# Reading a Helical Face: A Nanobody Against an Olsenella Protein

A phenylalanine on a helix, one turn along from a tyrosine, gives this target its most distinctive feature: a greasy, aromatic patch with charged residues around it. The target is a plasmid stabilization system protein from unclassified Olsenella, and the sequence shown may be one domain of it.

Target sequence: MTYRVLTTPAYEERFSTVLDYRLKYYGRRSAERLVSAQEKAQSLLGGTPFMGTSLVKADTAPEPGALRWVKVERYIAVYRAIEKDEAVVLLDLFHASENWRSRVAGYLRKE

The binder is a nanobody, numbered here straight along its chain rather than by an antibody scheme.

Starting binder sequence: QVQLVESGGSLVQPGGSLRLSCAASGRTSGVGIMGWFRQAPGKEREFVAAILLSVGYPNYADSAKGRFTLSRDNTKNTVYLQMNSLKPDDTAVYYCAARRSLFLSRRAEDYDYWGQGTQVTVSS

Predicted starting complex, target first:
């Protein structure tokens, strides 16, 4: 069973920004590594959509639709797996060193 | 919208080579991926290759690896499919496709714009 992997405008914009930065300052091979890492992450999430670390409360079994994250190189890809649509939705992308958990809190409140 | 115009389809002998071109025009801002699918008579449309235009990063179907090379013009919305060592099984209508995403896909359903196709025939 393979889920479709979808992206939001926010994810696309953040990925584009990182890709352009690496291409400009670190060259084509650096940009290619990021693209390859993204492809591998999408393939893995399509096959195992619930593998990412859940952002639920401690002591609570994660709901299927809970926010989750996986690493893509040095970045955190935040997503949800939507069981009834058989889809993974990539919501946003953050550098692992930034305060991304605070940024993600807005998604938890929106519902 | 975006118009895709293929060219270069022809009749060639087995073992021959052919170069297909696809030029995108119209509202091409935001088109991040261009690629090729093909459809032989009685078969479903199948993925051949696609490329991330900004980086020039290509992805190939197994049937194309080692024989086909996909490239793009650095300043234009044009891609080229160089096809070498052609076999009768490569006979098909080749369709150019484009996607308003930065992310490669092998699924025809994920592509937003399509050309009218160019016929490639590999026969003695």
């Amino acid at each position: 069973m393979t889920y479709r992997v979808l992206t939001t405008p926010a994810y696309e914009e953040r990925f584009s920004t990182v890709l352009d930065y690496r291409l400009k300052y670190y060259g084509r091979r650096s940009a290619e590594r990021l693209v390859s890492a993204q492809e591998k992450a999408q393939s893995l999430l399509g096959g195992t959509p619930f593998m990412g670390t859940s952002l639920v409360k401690a002591d609570t079994a994660p709901e299927p639709g809970a926010l989750r994250w996986v690493k893509v190189e040095r970045y955190i890809a935040v997503y949800r797996a939507i069981e009834k649509d058989e889809a993974v939705v990539l919501l946003d992308l953050f550098h692992a060193s930034e305060n991304w958990r605070s940024r993600v809190a807005g998604y938890l409140r929106k519902e | 919208q975006v118009q895709l115009v293929e060219s270069g389809g022809s009749l060639v002998q087995p073992g021959g080579s052919l170069r297909l071109s696809c030029a995108a025009s119209g509202r091409t801002s935001g088109v991040g991926i261009m690629g090729w699918f093909r459809q032989a008579p009685g078969k479903e449309r199948e993925f051949v290759a696609a490329i991330l235009l900004s980086v020039g990063y290509p992805n190939y179907a197994d049937s194309a690896k080692g024989r086909f090379t996909l490239s793009r013009d650095n300043t234009k919305n044009t891609v080229y499919l160089q096809m070498n060592s052609l076999k009768p099984d490569d006979t098909a209508v080749y369709y150019c496709a484009a996607r308003r995403s930065l992310f490669l896909s092998r699924r025809a359903e994920d592509y937003d714009y399509w050309g009218q196709g160019t016929q490639v025939t590999v026969s003695s």

That phenylalanine is the target's F15, and the tyrosine is its Y11. In the starting model, the binder's F103, in CDR3, lies against both and also touches the target's T7, E12 and Q38. Its neighbor L102 rests on the target's S16, S101 hydrogen-bonds to E12, and D110 forms a salt bridge with R4. From CDR2, L52 and Y57 reach the target's V35, V55 covers L19 and A31, and the backbones of V55 and G56 hydrogen-bond to R28.

All structures and outcomes here are computed, not measured; a change in binding means a change in how a structure prediction model scores the variant's interface. Each variant is built on the incumbent, the best design so far.

## 1. Position 32, CDR1

What happens when a residue with no side chain becomes a long, charged one? The edit is G to R at position 32. The glycine makes no steady contact with the target.

The variant ranks higher than the incumbent and replaces it, so R32 is carried forward. The new arginine only grazes the target's S16, while the binder's L102 now also packs against F15. The contacts explain little, but a positive charge may suit a surface that carries the acidic E12 and D20.

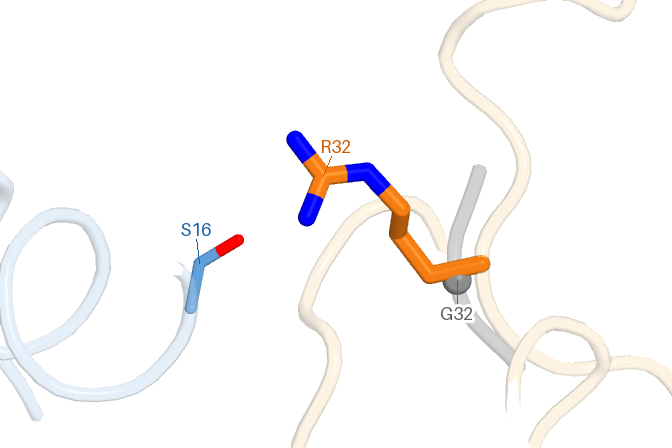
The G to R edit at position 32, with the old side chain in gray, the new one in orange and the target's S16 in blue. Here and below, any dashes link polar atoms that lie close in one sampled model; the description keeps to bonds found in a majority of the models.

## 2. Positions 55, 102 and 107

How does the site take larger or more polar rings in three places? The edits are V to Y at position 55, L to H at 102 and R to W at 107. V55 packs on the target's L19, A31 and E32, with a backbone hydrogen bond to R28; L102 covers F15 and S16; R107 lies along R4 despite their like charges.

The variant scores far below the incumbent, which stays. The model finds no placement it trusts, so there are no new contacts to read. The added bulk at 55 may be too much for a spot that held a small valine, but the three edits can't be separated.

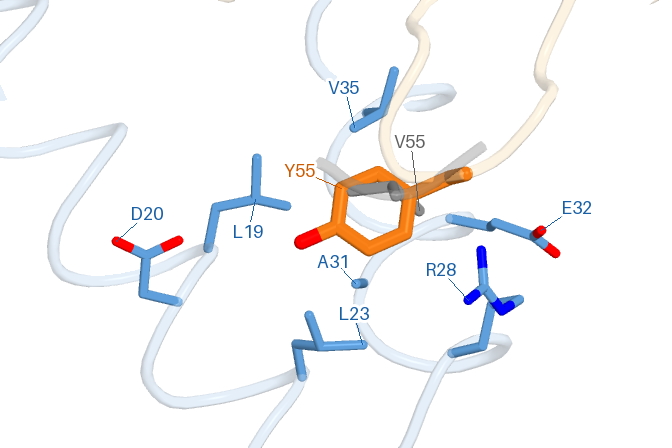
The V to Y edit at position 55, with the target's L19, D20, L23, R28, A31, E32 and V35.

## 3. Position 101, CDR3

Can a longer polar side chain do serine's job? The edit is S to N at position 101, where the serine hydrogen-bonds to the target's E12.

This variant is expected to be a weaker binder, and the incumbent stays. Yet N101 makes the same hydrogen bond to E12, so the listed contacts don't account for the loss. Asparagine is larger than serine, and a tight fit here is one possible reason.

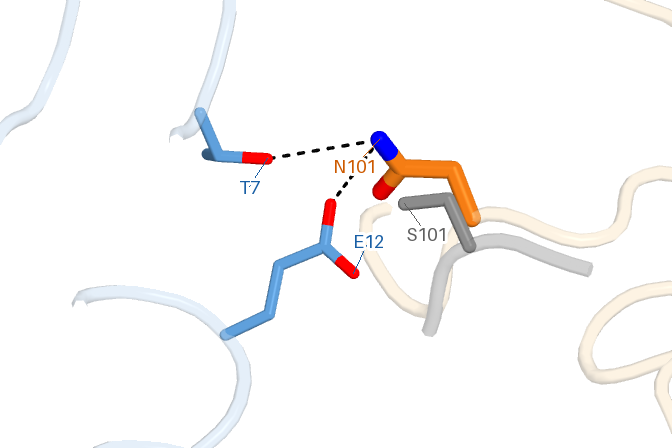
The S to N edit at position 101, with the target's T7 and E12.

## 4. Positions 57, 102 and 103

What does the interface owe to its large side chains? The edits are Y to A at position 57, L to I at 102 and F to Y at 103. Y57 packs on the target's E32, V35, S36 and E39 and hydrogen-bonds to E39. L102 covers F15 and S16, and F103 sits among T7, Y11, E12, F15 and Q38.

A large predicted loss follows, and the incumbent stays. No trustworthy pose emerges. Alanine is too short to replace tyrosine's broad contact at 57, which may contribute, though nothing here isolates that edit.

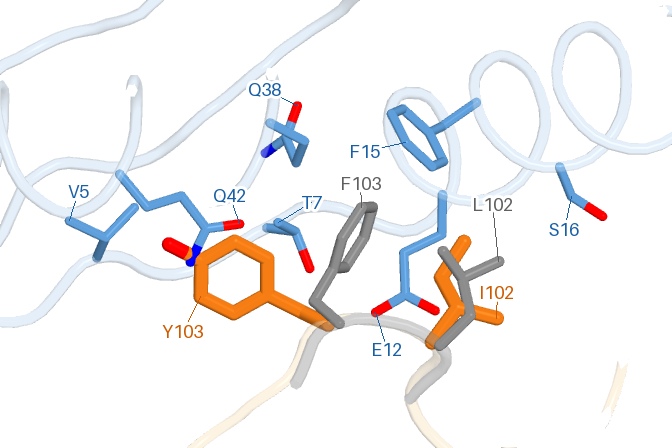
The F to Y edit at position 103 and the L to I edit at 102, laid onto the earlier design's pose, with the target's V5, T7, E12, F15, S16, Q38 and Q42.

## 5. Positions 57, 102 and 107

What if position 57 stays polar but loses its ring? The edits are Y to N at position 57, L to Y at 102 and R to H at 107. The incumbent's Y57 holds E32, V35, S36 and E39 of the target, L102 covers F15 and S16, and R107 lies on R4.

By the score, the variant is far inferior, and the incumbent stays. N57 keeps only V35, and the backbone hydrogen bond from G56 to R28 disappears. Y102 adds L19 to its contacts, and H107 still rests on R4. The smaller asparagine gives up much of tyrosine's surface, a likely part of the loss, but the edits came together.

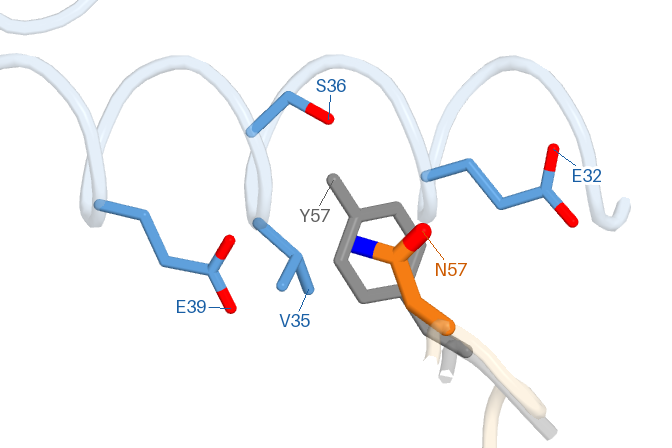
The Y to N edit at position 57, with the target's E32, V35, S36 and E39.

## 6. Position 102, CDR3

Does the shape of a greasy side chain matter when its size doesn't change? The edit is L to I at position 102, where the leucine packs on the target's F15 and S16.

The variant is predicted to bind more strongly and becomes the incumbent, so I102 is carried forward. The isoleucine packs on E12, S16 and L19 instead, and its backbone hydrogen-bonds to E12. Leucine and isoleucine match in size and polarity, so the difference in branching is the likeliest cause.

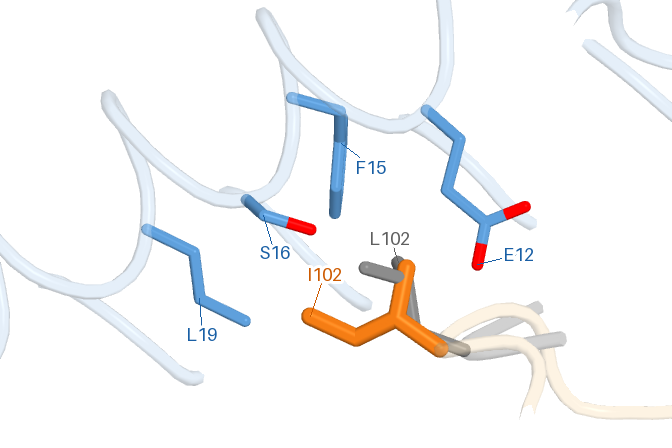
The L to I edit at position 102, with the target's E12, F15, S16 and L19.

## 7. Positions 100, 102 and 103

Does the aromatic patch need an aromatic partner? The edits are R to L at position 100, I to P at 102 and F to I at 103. R100 only brushes the target's E12. I102 packs on E12, S16 and L19, with its backbone hydrogen bond to E12, and F103 sits among T7, Y11, E12, F15 and Q38.

The variant scores above the incumbent and takes its place, with all three edits carried forward. I103 keeps T7, Y11, F15 and Q38, P102 covers F15 and S16, and L100 touches nothing steadily. R32 now hydrogen-bonds to S16, S101 packs on E12, and L104 packs on E39; V55 loses E32, and D110 loses its salt bridge with R4. Isoleucine is still greasy enough to suit Y11 and F15, but the gain belongs to the set.

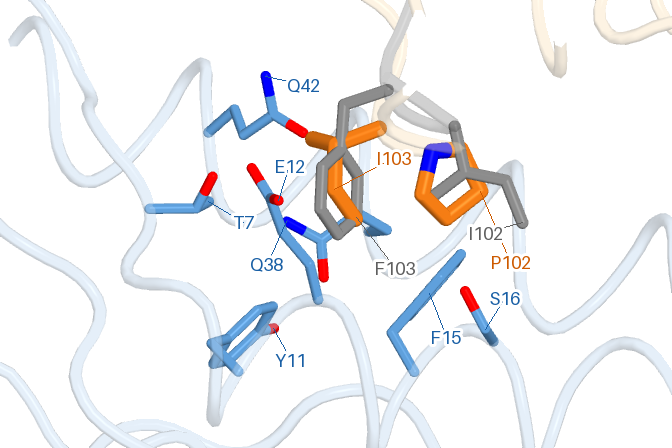
The F to I edit at position 103 and the I to P edit at 102, with the target's T7, Y11, E12, F15, S16, Q38 and Q42.

## 8. Positions 54, 55 and 101

Would more greasy surface in CDR2 help? The edits are S to I at position 54, V to W at 55 and S to N at 101. S54 just brushes the target's L19 and L23, V55 packs on L19 and A31 with its backbone bonded to R28, and S101 contacts E12.

The variant ranks far lower, and the incumbent stays. I54 packs on L23, W55 spreads over L23, R28, A31, E32 and V35, and N101 keeps its hold on E12. However, the backbone hydrogen bonds to R28 are gone, Y57 loses S36, and R107 loses R4. Tryptophan's bulk may disturb its surroundings more than its contacts repay, though its share of the loss is unknown.

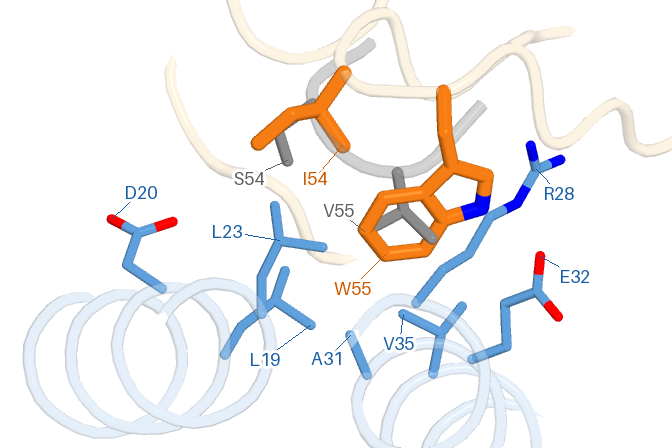
The V to W edit at position 55 and the S to I edit at 54, with the target's L19, D20, L23, R28, A31, E32 and V35.

## 9. Positions 101, 103 and 107

How much can CDR3 change while keeping its general character? The edits are S to L at position 101, I to V at 103 and R to K at 107. S101 hydrogen-bonds to the target's E12, I103 packs on T7, Y11, F15 and Q38, and R107 lies on R4.

This variant is expected to be a much weaker binder, and the incumbent stays. The model shifts the binder to a different pose, where V103 meets R28 and E32 while L101 and K107 make no steady contact. A greasy leucine replacing a polar serine beside charged E12 may be part of the problem, but the edits aren't isolated.

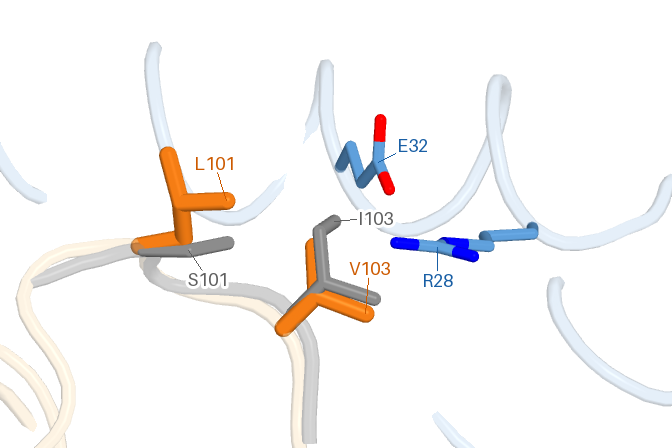
The I to V edit at position 103 and the S to L edit at 101, with the old binder laid onto the new pose and the target's R28 and E32.

## 10. Position 102, CDR3

Could a large ring cover more of the helix than the compact proline does? The edit is P to Y at position 102, where the proline packs on the target's F15 and S16.

It brings a predicted loss, and the incumbent stays. Y102 still covers F15 and S16, and its backbone hydrogen-bonds to E12. Meanwhile R32 loses its hydrogen bond to S16 and its salt bridge with D20, and S101 no longer packs on E12. The much larger tyrosine may crowd its neighbors.

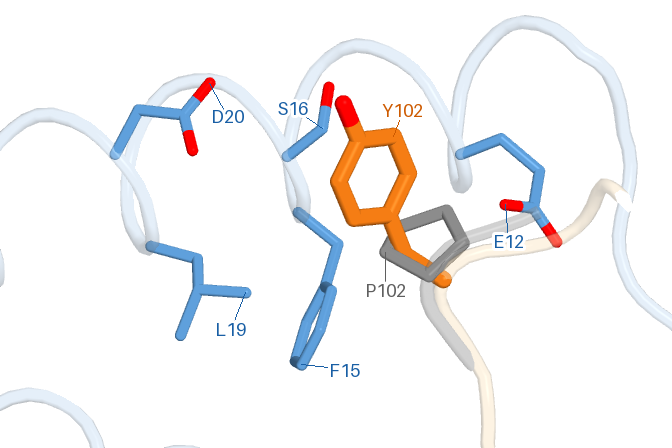
The P to Y edit at position 102, with the target's E12, F15, S16, L19 and D20.

## 11. Position 101, CDR3

What does a big aromatic side chain do beside the target's E12? The edit is S to F at position 101, where the serine hydrogen-bonds to E12 and packs on it.

The variant is far inferior by the score, and the incumbent stays. No confident placement comes out, so the new contacts are unknown. Phenylalanine is bulky and can't form serine's side-chain hydrogen bond; its size is the likelier trouble.

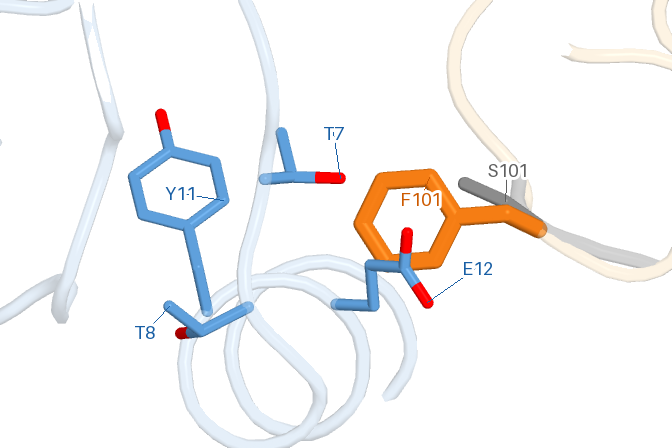
The S to F edit at position 101, laid onto the earlier design's pose, with the target's T7, T8, Y11 and E12.

## 12. Position 103, CDR3

Can proline serve at the center of the patch? The edit is I to P at position 103, where the isoleucine packs on the target's T7, Y11, F15 and Q38.

The computed score falls far below the incumbent's, and the incumbent stays. The model no longer commits to a pose. Proline is smaller and more rigid than isoleucine, so it probably fills this central spot poorly.

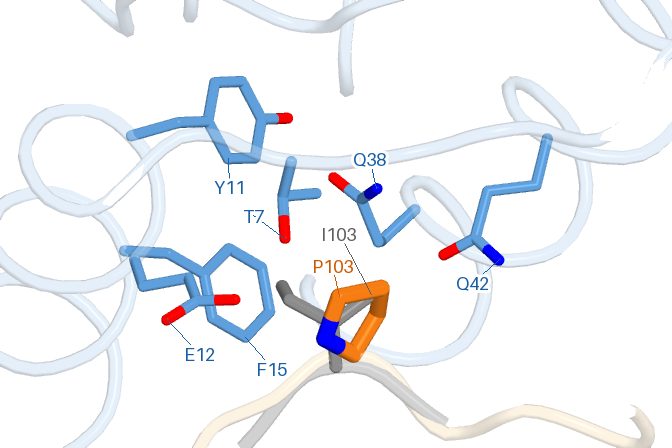
The I to P edit at position 103, laid onto the earlier design's pose, with the target's T7, Y11, E12, F15, Q38 and Q42.

## 13. Position 55, CDR2

Is there room for slightly more grease here? The edit is V to I at position 55. The valine packs on the target's L19 and A31, and its backbone hydrogen-bonds to R28.

The score hardly moves, and the incumbent stays. I55 packs on L23, R28, A31 and E32, and I103 gains E12. In exchange, the backbone hydrogen bonds to R28 vanish, as do those from R32 to S16 and from S101 to E12. Isoleucine is only a little larger than valine and just as greasy, which may be why the exchange evens out.

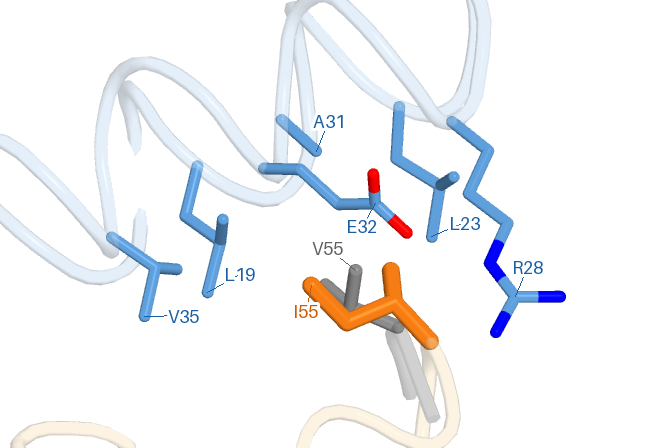
The V to I edit at position 55, with the target's L19, L23, R28, A31, E32 and V35.

## 14. Position 107, CDR3

Does the arginine facing another arginine need its charge? The edit is R to I at position 107. The old residue packs on the target's R4, positive against positive.

The variant ranks level with the incumbent, which stays. I107 still packs on R4, and D110 regains its salt bridge with R4. The charge at 107 seems to earn nothing in the model, as might be expected next to a like charge.

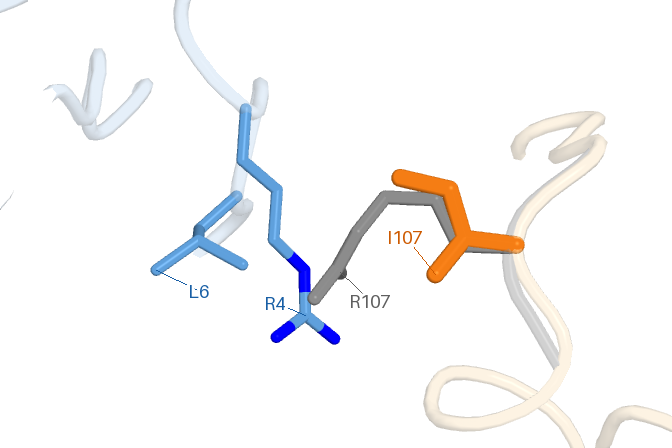
The R to I edit at position 107, with the target's R4 and L6.

## 15. Position 56, CDR2

Can the bare glycine carry a large ring? The edit is G to Y at position 56, where the glycine's backbone hydrogen-bonds to the target's R28.

A large predicted loss results, and the incumbent stays. The binder settles in a different pose, with Y56 packed on E12. Tyrosine is probably too bulky for the original arrangement.

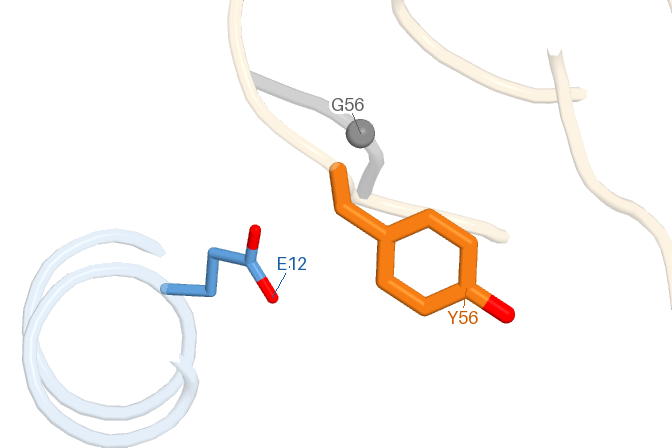
The G to Y edit at position 56, with the old binder laid onto the new pose and the target's E12.

## 16. Positions 56, 101 and 110

What does extra acidity do? The edits are G to D at position 56, S to D at 101 and D to E at 110. G56 bonds to the target's R28 through its backbone, S101 contacts E12, and D110 just brushes L6.

The variant scores far below the incumbent, which stays. There is no reliable pose to examine. An acid at 101 would face the acidic E12, so repulsion is plausible, but the set doesn't show which edit matters.

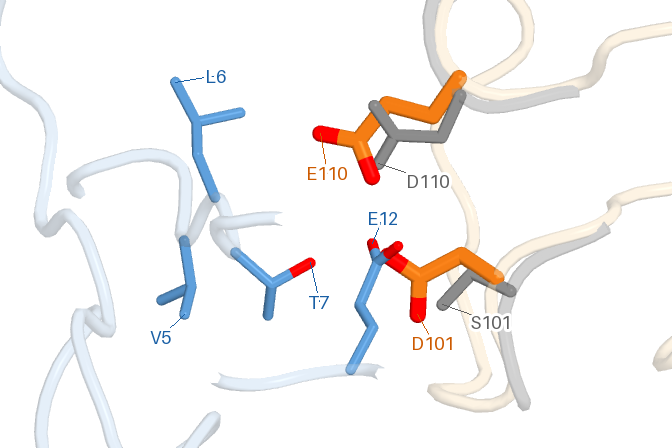
The S to D edit at position 101 and the D to E edit at 110, laid onto the earlier design's pose, with the target's V5, L6, T7 and E12.

## 17. Position 101, CDR3

What is serine's side chain worth? The edit is S to G at position 101, removing the group that hydrogen-bonds to the target's E12 and packs on it.

The predicted binding is essentially unchanged, and the incumbent stays. G101 only skims E12. V55 picks up E32 and P102 picks up E12, while L104 loses E39. Being small seems to matter more here than the hydrogen bond.

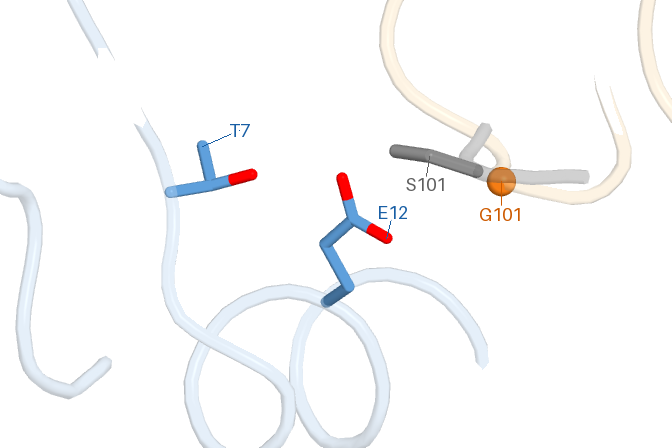
The S to G edit at position 101, with the target's T7 and E12.

## 18. Position 56, CDR2

What about a greasy side chain of middling size at the glycine? The edit is G to I at position 56, where the backbone hydrogen-bonds to the target's R28.

The variant and the incumbent score about alike, so the incumbent stays. I56 packs on R28 in place of the lost hydrogen bond. V55 gains E32 and I103 gains E12, but I103 gives up Q38 and S101 its hydrogen bond to E12. The new packing may offset what is lost.

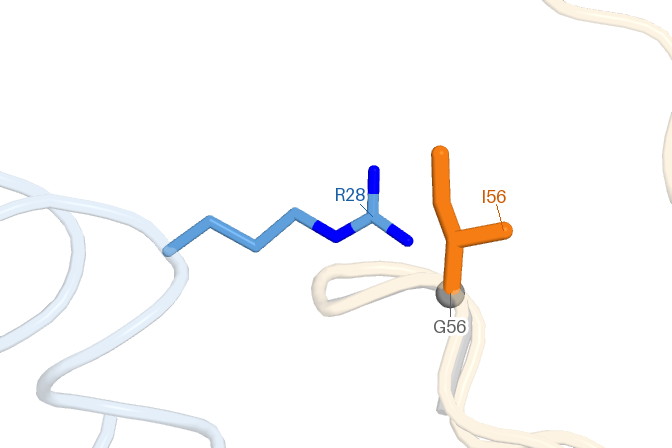
The G to I edit at position 56, with the target's R28.

## 19. Position 32, CDR1

Will any long, positive side chain do? The edit is R to K at position 32, where the arginine hydrogen-bonds to the target's S16 and forms a salt bridge with D20.

No real change is predicted, and the incumbent stays. K32 makes no steady contact, P102 trades S16 for E12, and S101 stops packing on E12. Lysine keeps the positive charge, which may be enough near the acidic surface.

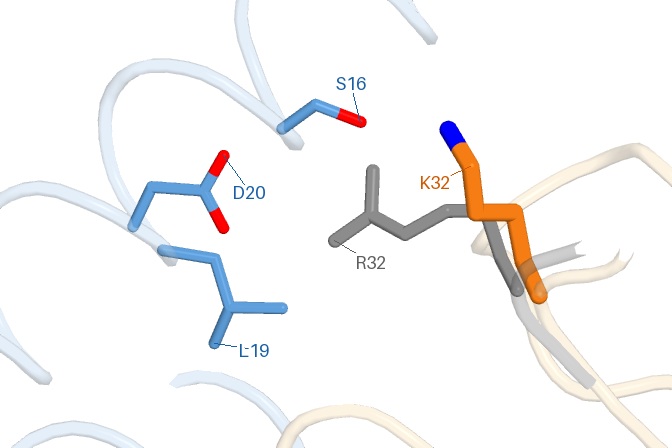
The R to K edit at position 32, with the target's S16, L19 and D20.

## The design that stands

The best design is the variant from the seventh round. It differs from the start by R32, L100, P102 and I103, and it is predicted to bind far more strongly.

Final binder sequence: QVQLVESGGSLVQPGGSLRLSCAASGRTSGVRIMGWFRQAPGKEREFVAAILLSVGYPNYADSAKGRFTLSRDNTKNTVYLQMNSLKPDDTAVYYCAARLSPILSRRAEDYDYWGQGTQVTVSS

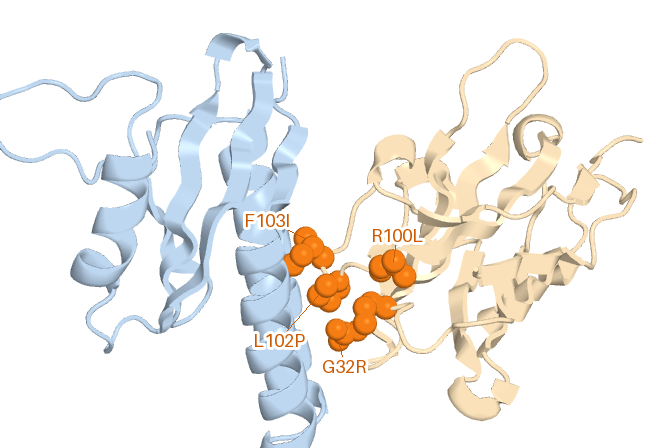
The whole final complex, with the target in pale blue, the binder in pale orange and the side chains that differ from the start as orange spheres.

## What this target wants from a binder

The predictions favor a greasy CDR3 tip on the target's Y11 and F15. At position 103 that means an apolar side chain with some bulk: isoleucine serves, although it arrived with two other edits, and proline alone fails badly. At 102, isoleucine beats leucine, and proline, which came in a winning set, beats tyrosine.

Position 101, beside E12, favors something small. Serine and glycine score alike, asparagine is worse and phenylalanine far worse. Position 32 favors a long positive side chain, arginine or lysine, near D20.

In CDR2, position 55 takes valine or isoleucine equally well; larger rings appear only in losing sets, so the warning against them is tentative. Position 56 accepts glycine or isoleucine but not tyrosine. Y57 covers E32, V35, S36 and E39, and both sets that replace it lose heavily, so keeping it is prudent though not proven. L52, on V35, is never tested.

At position 107, near R4, a positive charge is not needed, since isoleucine does as well as arginine. Above all, the predictions advise against large rings at 56 and 101, and against judging an edit by its contacts alone: several variants keep or gain contacts and still score worse.